User: The target is a transporter from Nautilia, or possibly one domain of it: MNKLIGEITDIQSLERLNLIKCKVGSQTVNVLMLEMNIDMKPGKKAELLIKPTAVSISGERCSFENSLRGQISEINKGEILSSITVDVEGFEIECIMLSEYDNFEKNVFVMFKANDVAIGKVFE

The starting design is an 86-residue minibinder: SDPLEELNEASRELIKANPEKALEAFESVARRYGLDSSQFRRALESGDSILAKVAMYESLGGDPGDIPEEVVEALADLFKAVLRRQ

A model of the two together, with the target as the first chain:
Amino acid sequence: MNKLIGEITDIQSLERLNLIKCKVGSQTVNVLMLEMNIDMKPGKKAELLIKPTAVSISGERCSFENSLRGQISEINKGEILSSITVDVEGFEIECIMLSEYDNFEKNVFVMFKANDVAIGKVFE
Amino acid sequence: SDPLEELNEASRELIKANPEKALEAFESVARRYGLDSSQFRRALESGDSILAKVAMYESLGGDPGDIPEEVVEALADLFKAVLRRQ
């Protein structure tokens, strides 16, 4: 399970839908969730949790709500699945995909949808 | 220490090093907390350690925010204990 630490910078709500923006280093992570049961406010820090199987890698940005620049640090090839580790703002993000040898150079975008991010602990 | 980071590290190491002991440990925690261990067992039997790690996390709750910290701690502690005995 991937974990990032971000600072909450903005919360936009429409009925039960909440768009939460978090700063992770110089980059932004968007979180889309239906309900908030945690005291979230701009200025607080939050754990951001993403499944490795929900993370994609590309040499170019695409129309994902989250597209974070990083550098590949490790490739672990299995028979069916491969694991690629990307360094993003000092965090290691694992991406798991079918065992297709990728053609990525070291500099990549790590991409995932805003609704694939969960908020863990919230703290100062 | 962070239980989730400990689980990530310990599971990666134990699944590769001793998949049978990883299964025994997971089954013990699964019985205690009422989890299904069949997907993890099948993934380990396939010999794919990456698939086994995926199956383990899916069995813990599926959604990242829904996994109880108590379960994560119990599993991380047991995996680390098994690793110390290797």

Where do they meet?

Model: The binder's first and fourth helices and nearby loops face target strands and loops bearing nonpolar M1, L49, L81 and I96 and charged K3, K51, E94 and K121. All structures and outcomes here are computed, with no binder made or measured. Each variant is compared with the template, the best design so far.

User: What does K16H+I50Y+G62Q do? Binder K16 has no steady contact, I50 rests on target N76, L81, S82, S83 and I96, and G62's backbone hydrogen-bonds to target K51.

Model: Predicted binding is greatly reduced, and the binder cannot be placed reliably. Tyrosine may be too bulky for I50's niche, though the other changes could contribute.

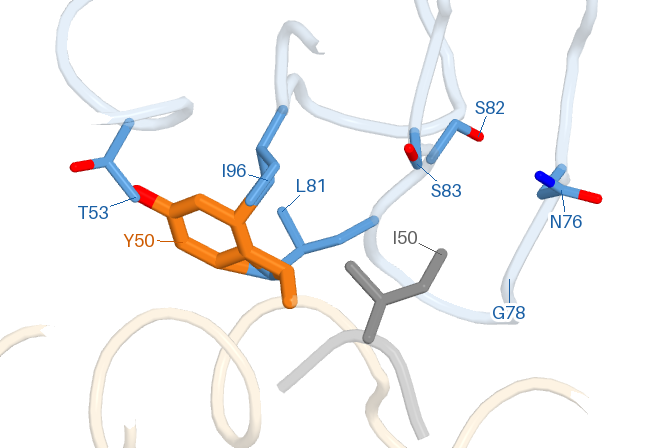
I50Y near target L81, S83 and I96, with the old side chain gray, the new one orange and target residues blue. Dashes in these pictures mark polar contacts in a single prediction; some don't hold up in repeat predictions, and the text doesn't count them.

User: And D48R+E69A? Binder D48 grazes target E79, I80 and L81; E69 forms a salt bridge with target K121.

Model: This is a much poorer predicted binder, with an uncertain position. Alanine cannot keep the bridge, which may be part of the cost.

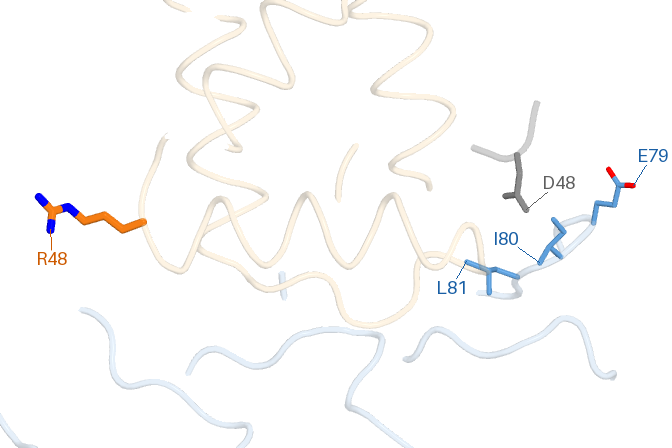
D48R, laid onto the earlier pose, near target E79, I80 and L81.

User: In L4M+N8L, binder L4 leans on target M1, and N8 hydrogen-bonds to M1's backbone. What happens?

Model: The modelled interface deteriorates, leaving no dependable arrangement. Leucine's side chain cannot replace asparagine's hydrogen bond, a plausible cause.

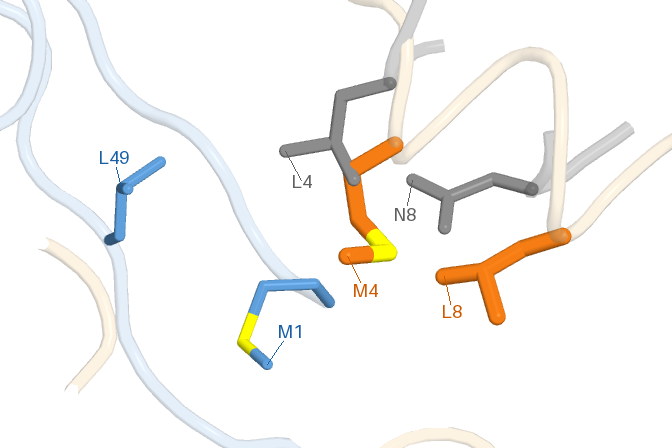
L4M+N8L, laid onto the earlier pose, near target M1 and L49.

User: What about E5Y+E58L? Binder E5 lies against target K3 and pairs with its charge; E58 pairs with target K51.

Model: It is far inferior by the score, and its placement is doubtful. Removing two acids that face lysines probably contributes.

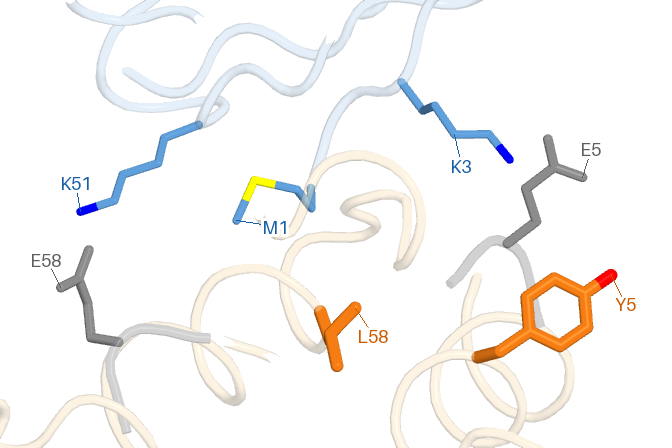
E5Y+E58L, laid onto the earlier pose, near target M1, K3 and K51.

User: N8I+K53E+E58D alters the binder's hydrogen bond to target M1 and its bridges to target E94 and K51, respectively. How does it fare?

Model: It is predicted to bind worse, without a trustworthy pose. K53E would put an acid opposite target E94, so repulsion is one suspect.

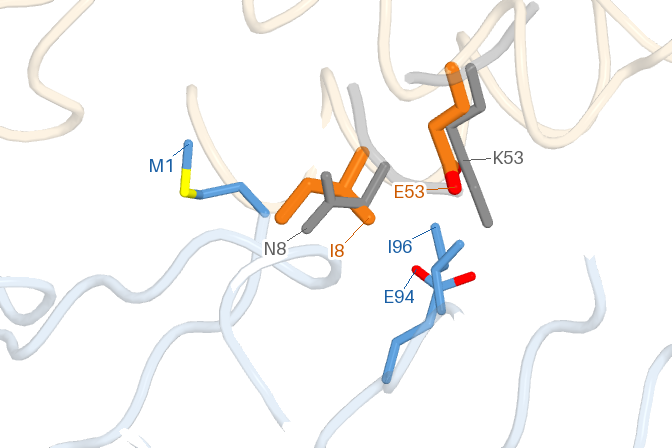
K53E and N8I near target M1, E94 and I96.

User: And L4V+K16Y+D48K? Binder L4 touches target M1, K16 has no steady partner, and D48 skims target E79, I80 and L81.

Model: Predicted binding falls sharply. No reliable complex emerges, so contacts cannot explain why.

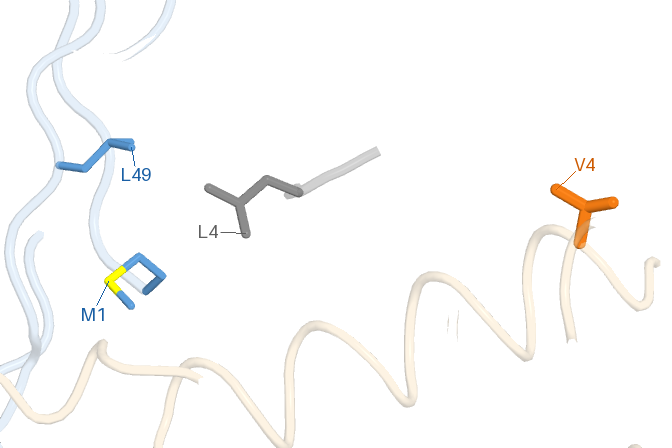
L4V, laid onto the earlier pose, near target M1 and L49.

User: L4I+K53R changes the binder leucine on target M1 and the lysine bridging to target E94. The result?

Model: The modelled interface improves, and this becomes the template. Binder I4 now sits against target L49, R53 keeps the bridge, and unchanged R12 also pairs with target E94. Better nonpolar fit, a second positive partner for that acid, or both may explain the gain.

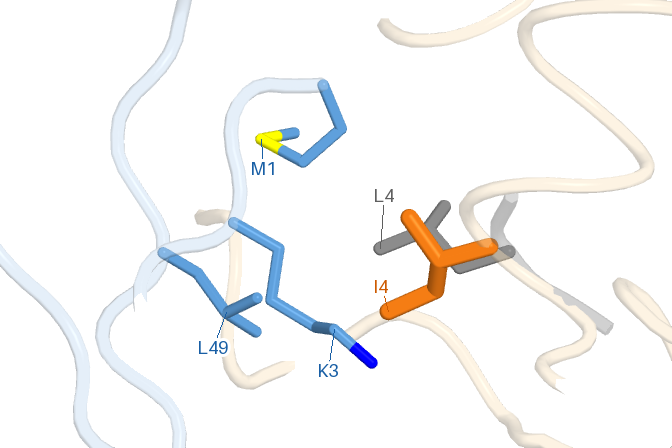
L4I near target M1, K3 and L49.

User: What of Y57R+I67L? Binder Y57 lies against target M1, which I67 only brushes.

Model: Predicted binding is reduced. Binder R57 bridges to target E94 instead, and L67 has no steady contact. A further partner for E94 apparently does not repay the lost cover on M1.

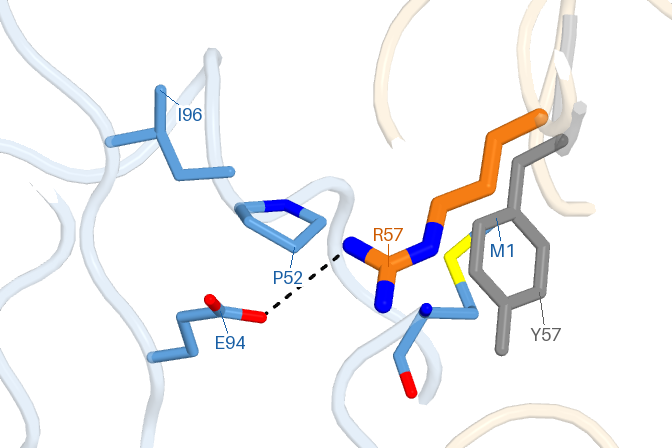
Y57R near target M1, E94 and I96.

User: And D48V+I50L? Binder D48 grazes target I80 and L81, while I50 nestles against target L81, S82, S83 and I96.

Model: The variant is predicted to bind much worse and finds no convincing position. Leucine branches differently from isoleucine and may fit poorly, but D48V could equally be responsible.

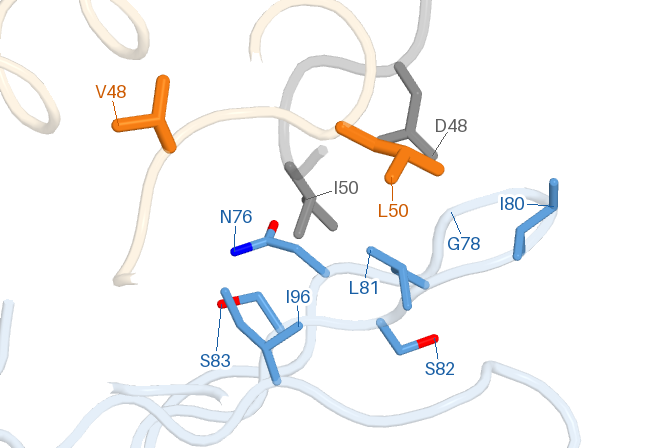
I50L+D48V, laid onto the earlier pose, near target I80, L81, S83 and I96.

User: I50M+E58D changes that same isoleucine and the binder's bridge to target K51. What follows?

Model: It is a poorer predicted binder. Binder M50 keeps target L81, S82 and S83 and gains N76, but loses I96. D58 still bridges to target K51, so the lost nonpolar contact is a likely cause, though the shorter acid may matter too.

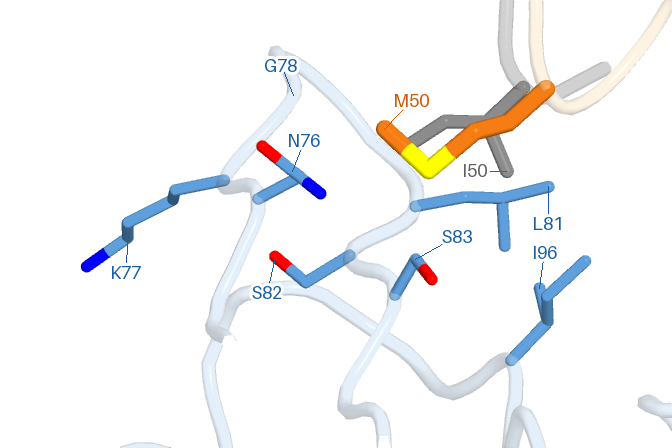
I50M near target N76, L81, S83 and I96.

User: How about N8L+E58Q, at the binder's hydrogen bond to target M1 and its bridge to target K51?

Model: The modelled interface deteriorates badly, and the pose is unresolved. Glutamine keeps glutamate's size without its charge, so the variant presumably gives up two polar anchors.

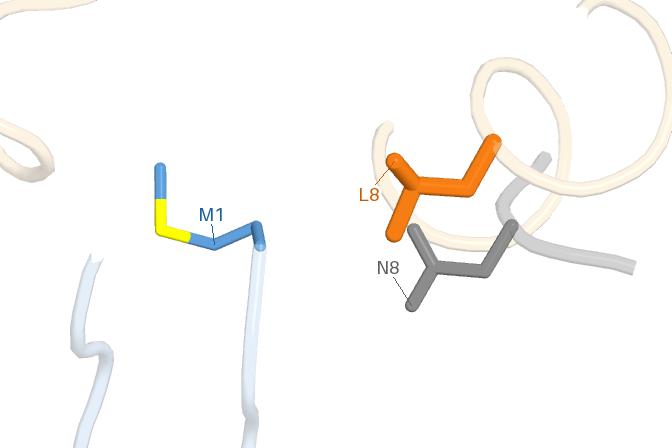
N8L beside target M1.

User: And D2E+I50V+R53Q? Binder D2 pairs with target K3 near the like-charged E47, I50 fills the niche by target L81 and I96, and R53 pairs with target E94.

Model: It is far inferior by the score, with no clear docking position. Valine offers less nonpolar surface and glutamine no charge; either might hurt.

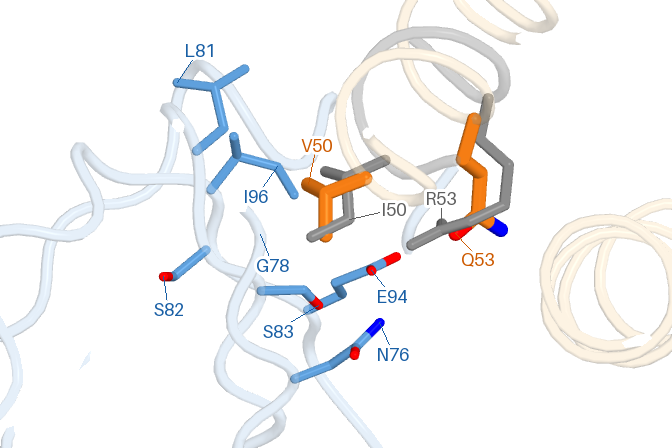
I50V and R53Q near target L81, E94 and I96.

User: What does E5R+Y57W do? In the template, binder E5 rests against target K3, and Y57 against target M1.

Model: Predicted binding is greatly improved, making this the template. Binder W57 stays on target M1, while R5 has no steady contact. Binder I4 adds target M1 and K3, and D2 is no longer close to target E47. The larger ring may cover the methionine better, though E5R could help by letting the first helix resettle.

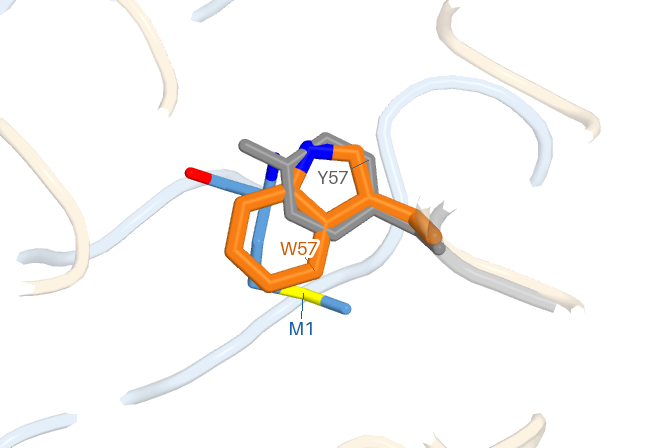
Y57W beside target M1.

User: And I4W+N8L? Binder I4 now touches target M1, K3 and L49, and N8 still bonds to M1's backbone.

Model: It is predicted to bind far worse, and its placement is unreliable. Tryptophan may crowd the spot, and the side-chain hydrogen bond is again impossible.

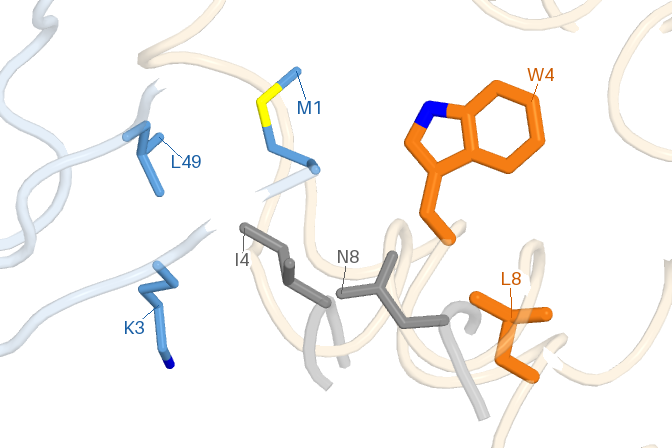
I4W+N8L, laid onto the earlier pose, near target M1, K3 and L49.

User: What about L51E+V54A+P64V? Binder L51 meets target L81, V54 meets target T53 and I96, and P64 meets target M1, L49 and K51.

Model: The modelled interface deteriorates greatly. Binder E51 and A54 hardly reach those partners, V64 trades target M1 for A118, and I4 loses target K3. Thinner nonpolar packing is the likely cost.

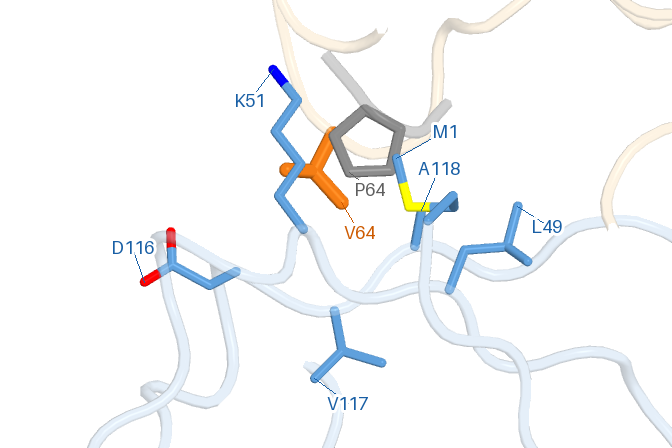
P64V near target M1, L49, K51 and A118.

User: And R5K+G62P+L78E? Binder R5 and L78 lack steady contacts, and G62's backbone bonds to target K51.

Model: This is a better predicted binder and becomes the template. Binder P62 keeps the bond, while K5 and E78 stay out of steady contact. The contacts do not explain the gain; proline may stiffen the loop, but that is a guess.

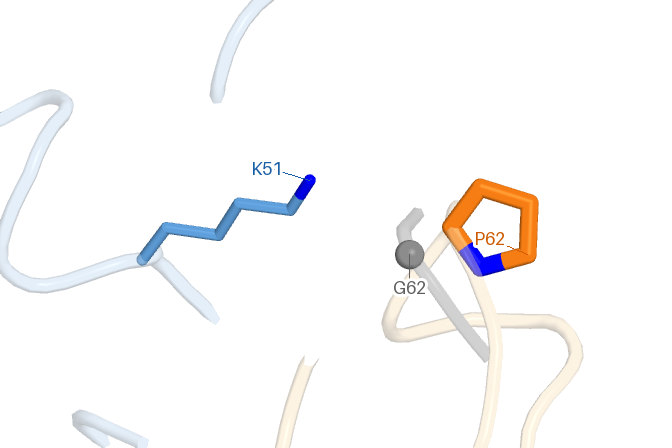
G62P beside target K51.

User: What happens with E58L+D63Q? Binder E58 bridges to target K51, and D63 brushes target A118.

Model: Predicted binding is strongly reduced. Binder L58 has no steady contact, Q63 only grazes target K51, and P64 gains target A118. Both acids near that lysine are gone, and the broken bridge probably matters most.

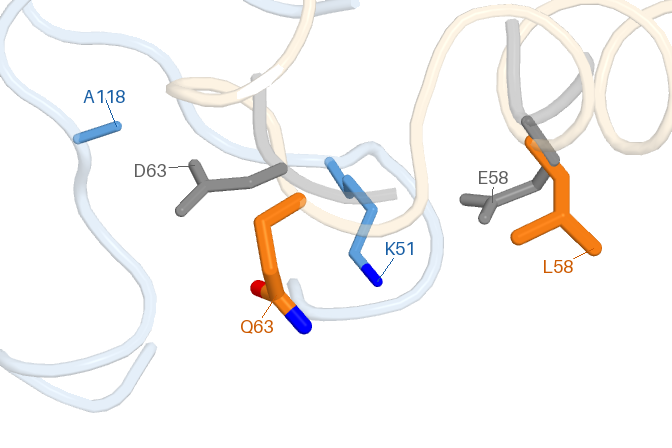
E58L+D63Q near target K51 and A118.

User: Which design is best overall?

Model: The one carrying L4I+E5K+K53R+Y57W+G62P+L78E, predicted to bind far better than the start, with a confidently modelled interface: SDPIKELNEASRELIKANPEKALEAFESVARRYGLDSSQFRRALESGDSILARVAMWESLGPDPGDIPEEVVEALADEFKAVLRRQ

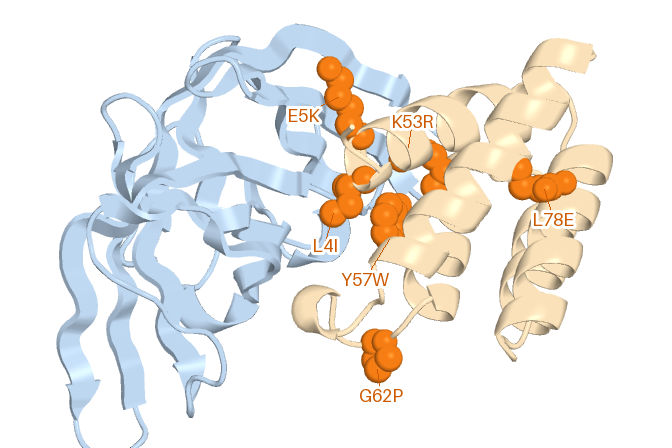
The final complex, with the target pale blue, the binder pale orange and side chains that differ from the start as orange spheres.

User: So what does this target want from a binder?

Model: The predictions favor two well-covered nonpolar patches, although changes always came in groups, so individual roles are inferred. Around target M1 and L49, they favor binder isoleucine at 4, a large aromatic at 57 and proline at 64. Around target L81, I96 and T53, they favor binder I50, L51 and V54.

Polar partners complete the modelled interface: binder acids at 2, 58 and 69 for target K3, K51 and K121, and arginines at 12 and 53 for target E94. Binder N8 bonds to target M1's backbone, and the backbone at 62, proline in the best design, bonds to target K51.

The predictions argue against making binder position 8 nonpolar, removing the positive charge at 53, or trading the ring at 57 for a charge. Every variant replacing binder D48, I50 or E58 also fares worse, even when the replacement is chemically similar.